Designing an antibody against the flagellar protein FlgN

The target is FlgN, a flagellar protein from Cytophagales, and the sequence used here may be a single domain of it. The antibody's variable fragment sits on a site made of helices and the adjoining loops. No experiments were involved: the structures and the binding effects are all predicted by computer.

Target sequence: MQPRPLPALQQLQQLHDQLLGLSAYLAADQQVMLRLCREAPAELTRLAGLGLTEGWRRQVRASQELLELACREAAQPQPQWQLVLSALKGALYPWAHLPPPRREPFNPVGPHF

Starting antibody: VH: QVQLQQSGAELVKPGASVKLSCKASGYTITYTWLQWVKQRPGQGLEWIGEILILFGITNYNQKFKGKATLTVDTSSSTAYMQLSSLTSEDSAVYYCANDDLIMDYWGQGTTLTVSS VL: DVVMTQTPLSLPVSLGDQASISCRSSQSLVNSNGYNLLHWYLQKPGQSPKLLIYKASNRESGVPDRFSGSGSGTDFTLKISRVEAEDLGVYFCSQTLGITYTFGGGTKLEIK

The two are predicted to dock like this:
Amino acid sequence: MQPRPLPALQQLQQLHDQLLGLSAYLAADQQVMLRLCREAPAELTRLAGLGLTEGWRRQVRASQELLELACREAAQPQPQWQLVLSALKGALYPWAHLPPPRREPFNPVGPHF
Amino acid sequence: QVQLQQSGAELVKPGASVKLSCKASGYTITYTWLQWVKQRPGQGLEWIGEILILFGITNYNQKFKGKATLTVDTSSSTAYMQLSSLTSEDSAVYYCANDDLIMDYWGQGTTLTVSS
Amino acid sequence: DVVMTQTPLSLPVSLGDQASISCRSSQSLVNSNGYNLLHWYLQKPGQSPKLLIYKASNRESGVPDRFSGSGSGTDFTLKISRVEAEDLGVYFCSQTLGITYTFGGGTKLEIK
């Protein structure tokens, strides 16, 4: 049986792709970072709800913490946009090229969380 | 003004380990992904991996997993790369660089020679 | 991994000539924002690489306007309109779309 990608994982991978090549100093790219801050939290929450392994849950929480940092910084009157960009990359990268998990709970074989 | 200052040349024996350093000044390294790149004589550049200094999060080229270990000391703004189980194929110049491609900051390189 | 192929490997020129260096990738380097995540570096003898062009066509600050980058998708070109002695060295393309960043094999620009 061929595993199907999780919708939340696919969305996070699309958000990661939009992050690539952004400049911290361009206003249009800052707007993309703001949109990522609005959209990514729900997808990470959906991944947390899967509860596959301790490693999975730990990685989801680590990503959530980085995303919260990015979003708090982006909301400042004068954001440090390099921090926002770097934190968004750290939050999204672990999911970017991950193969879809199987439907049954199990410990993943690749990069283990 | 940002500068990446790398540690001096190393001459080591096969089978040993070495720890190379890259110290940032003039820029807050903690907010950036720091890159590590290998260059052997007459060969191209190979990306080893990157580290986000603020959280110690690493990404590795699969080829270098088990060979290279990236770490950071945020208090000294210094990143480290440890290379283990050295062979002659590890003889190269190693660079650290900023991952923000619009801010082109490369260290001066560290020459590693692995010789019996 | 995304494979980057540069041609030629060696490019002998006379000063004042135009030079053209090709870089091809094994897959498209365009992301969903329309950015071509392809970059050009020059490494002069005894020095570390230095960024010339980022995202296919954008000159880095301080890079002379005789350098230009073009192309999209899988085919990219660096042009030097009038080669000067300070332009000699090895040129590398690189990509930052994939999970593993990769470089072309290099093109040595040298005097005939």

Antibody residues are marked VH or VL and numbered sequentially along each chain; unmarked residues belong to the target. At the start, VH meets the helix carrying S86 and K89, while the first VL binding loop lies along D17 to D29. Each trial alters the parent sequence, meaning the best design so far.

What happens when VH Y31T shrinks a side chain in the first VH loop? Predicted binding is stronger, and the substitution joins the parent sequence. Tyrosine hydrogen-bonds to Q80 and rests against Q80 and L83. Threonine gives up Q80 but keeps the L83 contact and a backbone hydrogen bond to S86. The reach to Q80 seems dispensable, though the contacts do not explain the gain.

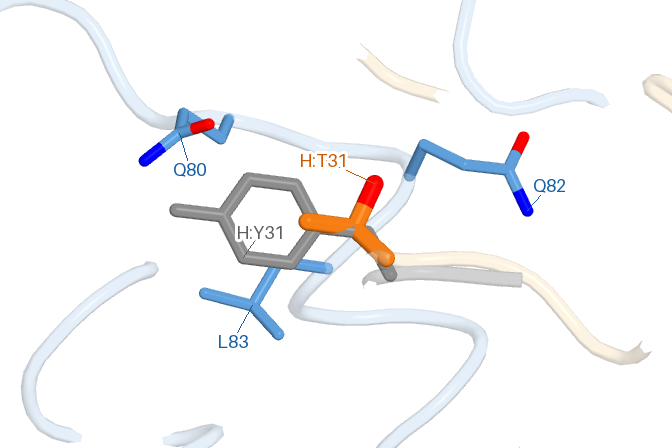
VH Y31T near target Q80, Q82 and L83, with the old side chain gray, the new one orange and target residues blue. The close-ups each come from a single predicted structure, whose polar contacts are dashed; only those that persist from model to model count as bonds in the text.

How do VH E50Q and VH L52V fare together? They bring a large predicted loss and are discarded. The glutamate forms a salt bridge with K89 and the leucine leans on S86, whereas neither replacement holds a lasting contact. VH W33 also loses its hydrogen bond to the S86 backbone. Removing the negative charge opposite a lysine is a plausible cause, but the trial cannot separate the substitutions.

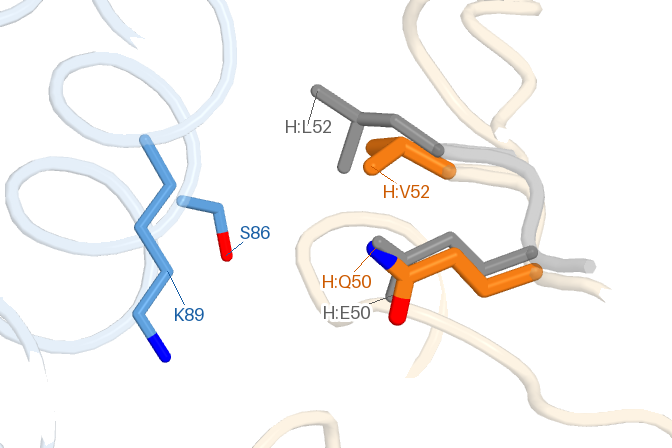
VH E50Q and VH L52V beside target S86 and K89.

What does VL L97I do in the third VL loop? Predicted binding is essentially unchanged, so the parent sequence stays. Leucine only grazes D17, L20 and H97, and isoleucine grazes L20. With so little contact, moving the side chain's branch point probably matters little.

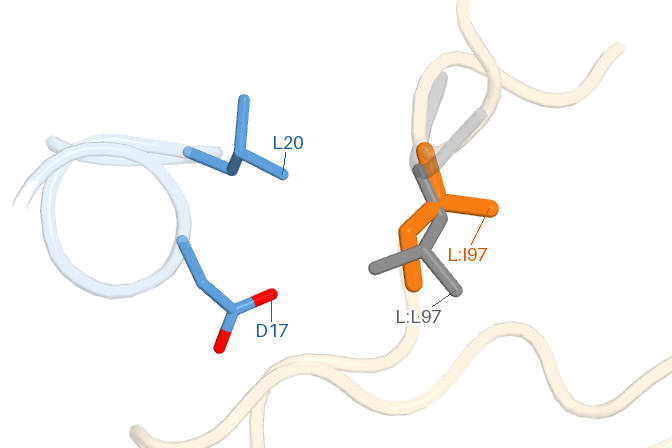
VL L97I with target D17 and L20.

What if VH L54R is paired with VH D100Y? The design is about as likely to bind, by the model, and neither is kept. Arginine settles against L83, which leucine only brushes. Aspartate makes glancing contact with Y25 and Q82, and the larger tyrosine finds no stable partner, so added bulk need not add interface.

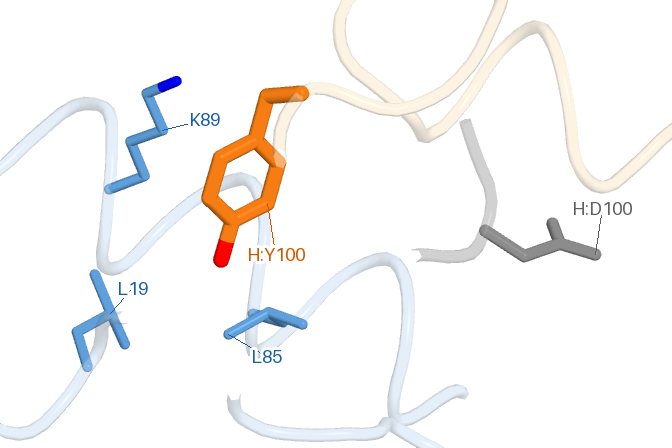
VH D100Y near target L19, L85 and K89, with the old binder overlaid on the new pose.

How does VH N59Y, which puts a tyrosine opposite a target tyrosine, turn out? Predicted binding is much weaker, and asparagine stays. It both touches Y93 and hydrogen-bonds to it, while the new ring only touches it. The VL I99 backbone gains a bond to Y93, but VH L52 slips off S86. This spot may suit a compact polar group better than a ring.

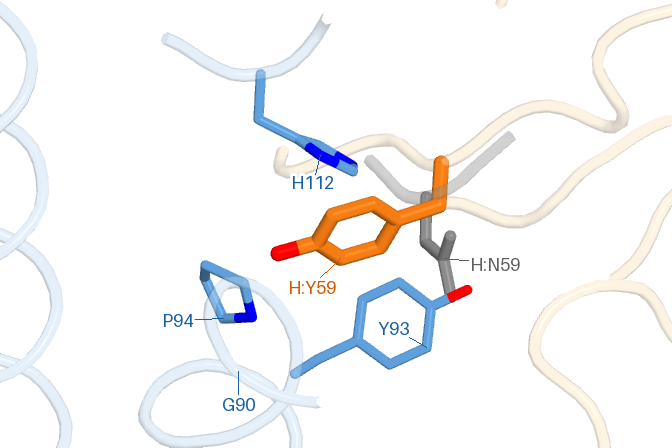
VH N59Y among target G90, Y93, P94 and H112.

What follows from the smaller side chains of VH W33L and VH L54A? The design is far less likely to bind, by the model, and is dropped. Tryptophan covers S86, K89 and G90 and hydrogen-bonds to the S86 backbone, while VH L54 hardly reaches L83. The variant cannot be placed reliably, so its contacts are unknown. Losing the tryptophan is the likelier cause, though it is not tested alone.

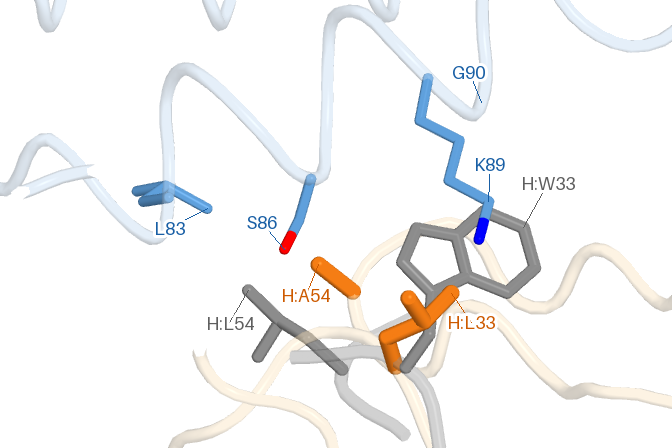
VH W33L and VH L54A near target L83, S86, K89 and G90, with the variant overlaid on the earlier pose.

What comes of combining VH L101F with VL L97I? The result is a predicted gain, and both enter the parent sequence. VH L101 touches S23, whereas phenylalanine lies against L19, L20, G21, L85 and K89, bridging two parts of the site. Next door, VH D100 gains hydrogen bonds to Q82 and S86. VL I97 remains peripheral and made no difference alone, which points to the phenylalanine. Its broad ring probably suits this leucine-rich surface.

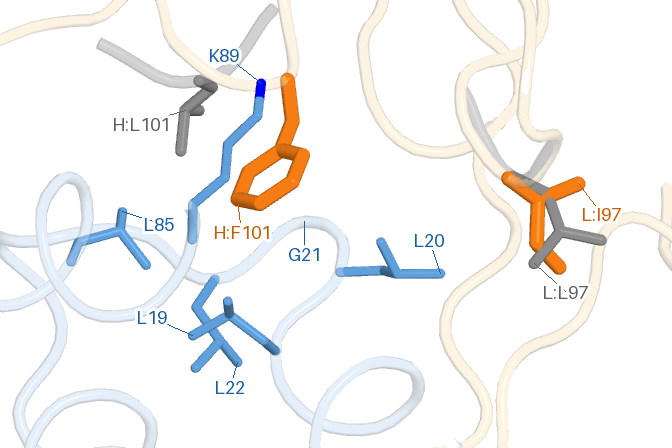
VH L101F and VL L97I with target L19, L20, G21, L22, L85 and K89, the old binder overlaid on the new pose.

How does the first VL loop respond to VL Y35R and VL L37F? Predicted binding is far weaker, so the parent sequence stands. Tyrosine lies over G21, L22 and D29 and hydrogen-bonds to D29, and leucine meets L20. Arginine might look like a natural partner for D29, yet the model finds no dependable placement for this variant. Either substitution could be spoiling a close fit.

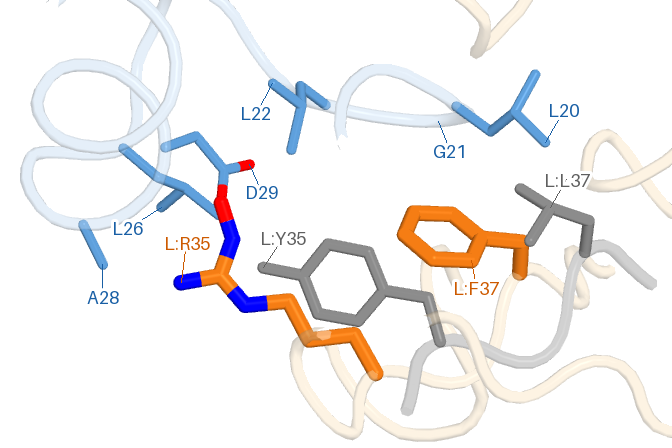
VL Y35R and VL L37F near target L20, G21, L22 and D29.

What happens when VH D100I trades a charge for a hydrophobic side chain? Predicted binding holds about level, and the substitution is not adopted. The aspartate's hydrogen bonds to Q82 and S86 give way to packing against L85, S86 and K89, while the backbone bond to K89 persists. The new packing may roughly repay the lost bonds.

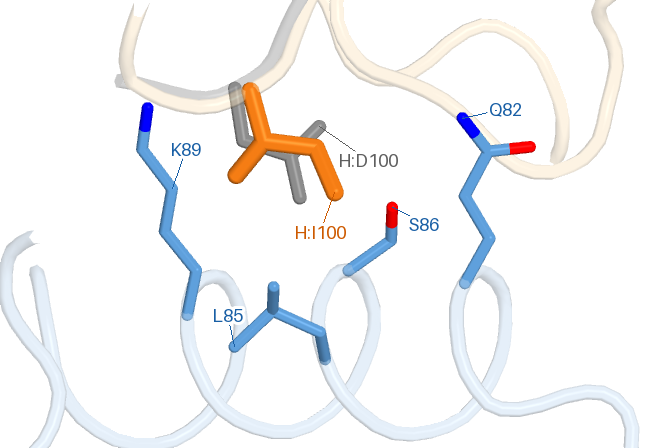
VH D100I with target Q82, L85, S86 and K89.

Where do VH T31N and VL N31H lead? To a large predicted loss, and both are set aside. The new VH asparagine keeps the backbone bond to S86 and touches L83. The VL histidine retains bonds to the D17 and L20 backbones and adds Q18, but VL S32 loses its backbone bond to D17 and VL N33 lets go of Q18. The ring may gain contacts at its neighbors' expense, although the VH substitution could contribute.

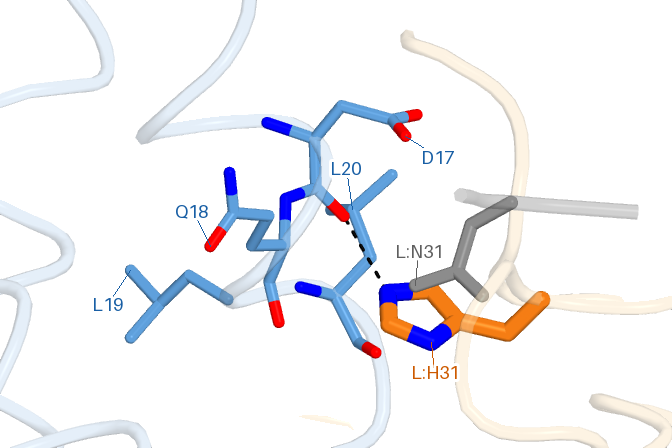
VL N31H beside target D17, Q18, L19 and L20.

And VH W33Y together with VL N31L? By the model, this design is much less likely to bind, and it is not kept. Tyrosine still touches K89 and bonds to the G90 backbone, but lacks tryptophan's hold on S86. Leucine touches L20 but cannot make asparagine's side-chain hydrogen bonds, and the bonds from VL S32 to D17 and VL N33 to Q18 vanish too. Both replacements of VL N31 thus accompany a disrupted polar network, though neither is tested alone.

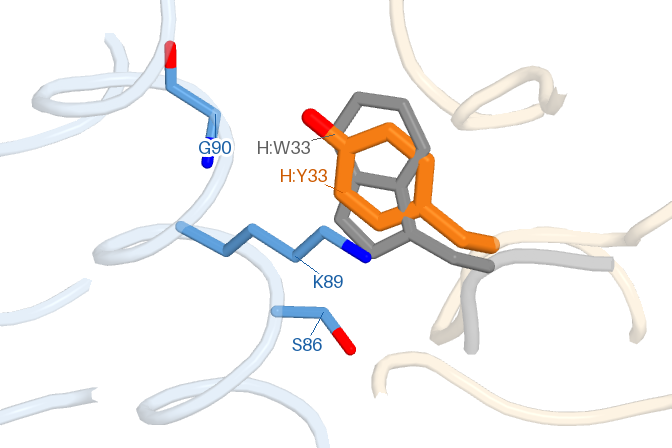
VH W33Y against target S86, K89 and G90.

What is the effect of VH L54P with VH D100G? There is no clear predicted gain or loss, and the parent sequence remains. Proline gives up only a faint contact with L83. Glycine loses aspartate's bonds to Q82 and S86 but preserves the backbone bond to K89, suggesting that neither original side chain is essential.

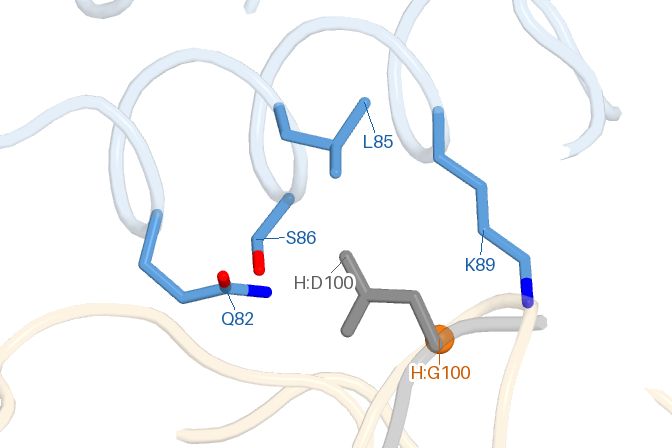
VH D100G with target Q82, L85, S86 and K89.

What if VH D100I is accompanied by VH L52S? The design is more likely to bind, by the model, and both substitutions pass into the parent sequence. Isoleucine again lies against L85, S86 and K89, while serine, like the leucine before it, only skims S86. VH T31 gains a hydrogen bond to Q82, and the VH W33 bond shifts from the backbone of S86 to its side chain. Since VH D100I alone was neutral, serine appears to matter, by itself or in combination. It may give neighbors room to settle, but its own contacts do not explain the gain.

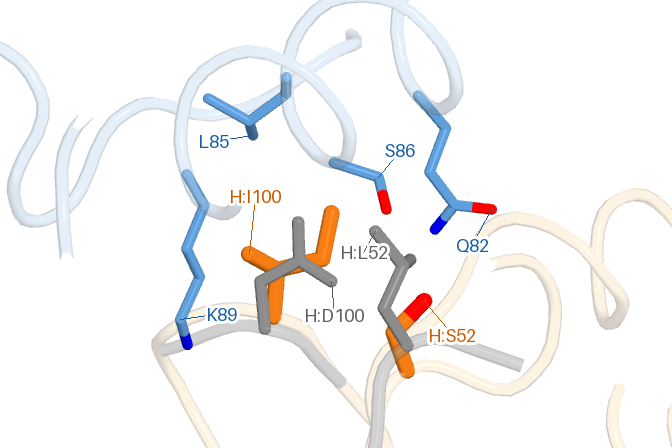
VH D100I and VH L52S near target Q82, L85, S86 and K89.

How does the design fare with VL L37A? Predicted binding is weaker, so leucine stays. Alanine loses the contact with L20, and the bonds from VL N31 to the D17 backbone and VL K55 to the G21 backbone also go. VL N33 finds V32 and R35, evidently without compensating. The leucine probably helps seat the loop.

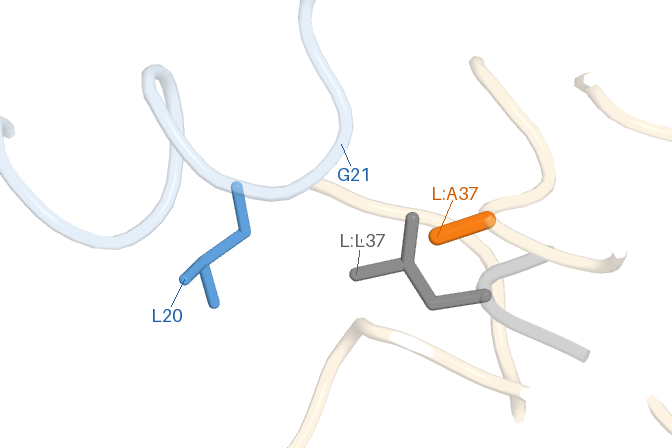
VL L37A beside target L20 and G21.

What results when VH T31Y restores the original tyrosine alongside VL N33S? Predicted binding is much the same, and neither is carried forward. Tyrosine regains Q80 but lacks threonine's hydrogen bond to Q82, and serine keeps only a trace of asparagine's contact with Q18. Threonine's earlier advantage may depend on its surroundings, or the two substitutions may offset each other.

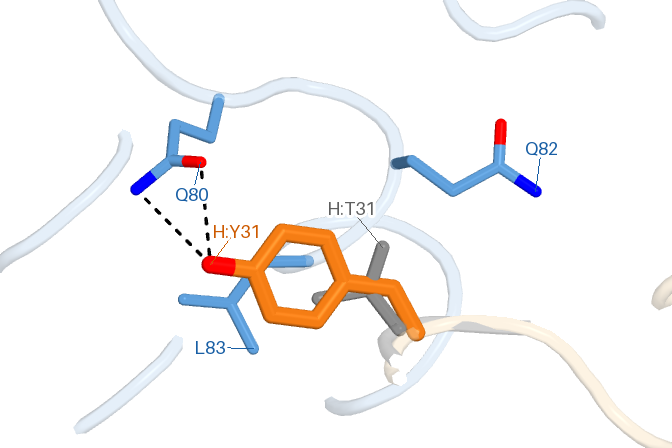
VH T31Y near target Q80, Q82 and L83.

What does VH F55V do in the second VH loop? It gives a predicted loss, and phenylalanine is retained. The ring spans L66, L69, S86 and A87, whereas valine reaches only L66. VH L54 and VH I57 pick up contacts, but VH T31 loses its bond to Q82. This patch seems to need reach as well as hydrophobicity.

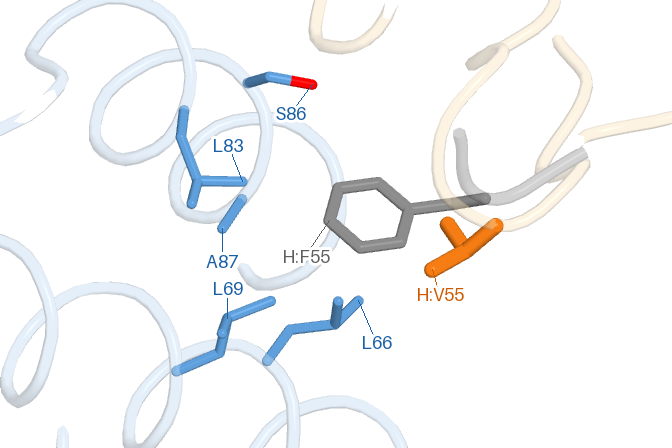
VH F55V among target L66, L69, L83, S86 and A87.

The best design overall carries VH Y31T, VH L52S, VH D100I, VH L101F and VL L97I. Its predicted binding is far stronger than that of the starting antibody, and its interface is modelled with confidence.

Final antibody: VH: QVQLQQSGAELVKPGASVKLSCKASGYTITTTWLQWVKQRPGQGLEWIGEISILFGITNYNQKFKGKATLTVDTSSSTAYMQLSSLTSEDSAVYYCANDIFIMDYWGQGTTLTVSS VL: DVVMTQTPLSLPVSLGDQASISCRSSQSLVNSNGYNLLHWYLQKPGQSPKLLIYKASNRESGVPDRFSGSGSGTDFTLKISRVEAEDLGVYFCSQTIGITYTFGGGTKLEIK

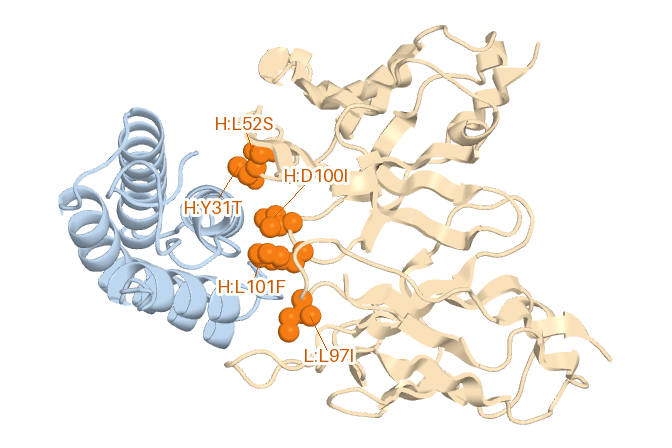
The whole final complex, with the target pale blue, the binder pale orange and side chains that differ from the start as orange spheres.

Against this target, the predictions favor large aromatic side chains at the core: VH W33 over S86, K89 and G90, VH F55 on L66 and L69, and VH F101 between L19 to G21 and L85. Around them, they favor acidic VH E50 opposite K89, compact polar VH N59 at Y93, and small VH S52 paired with hydrophobic VH I100. Threonine is a reasonable choice at VH 31, while VH 54 and VH 100 tolerate varied side chains.

Along D17 to D29, the predictions favor the small hydrogen-bonding residues VL N31 and VL S32, with VL Y35 at D29 and VL L37 against L20. They argue against shrinking VH F55 or VL L37 and against a bulky ring at VH 59. On the less direct evidence of paired substitutions, they also discourage neutralizing VH E50 or replacing VH W33, VL N31 or VL Y35.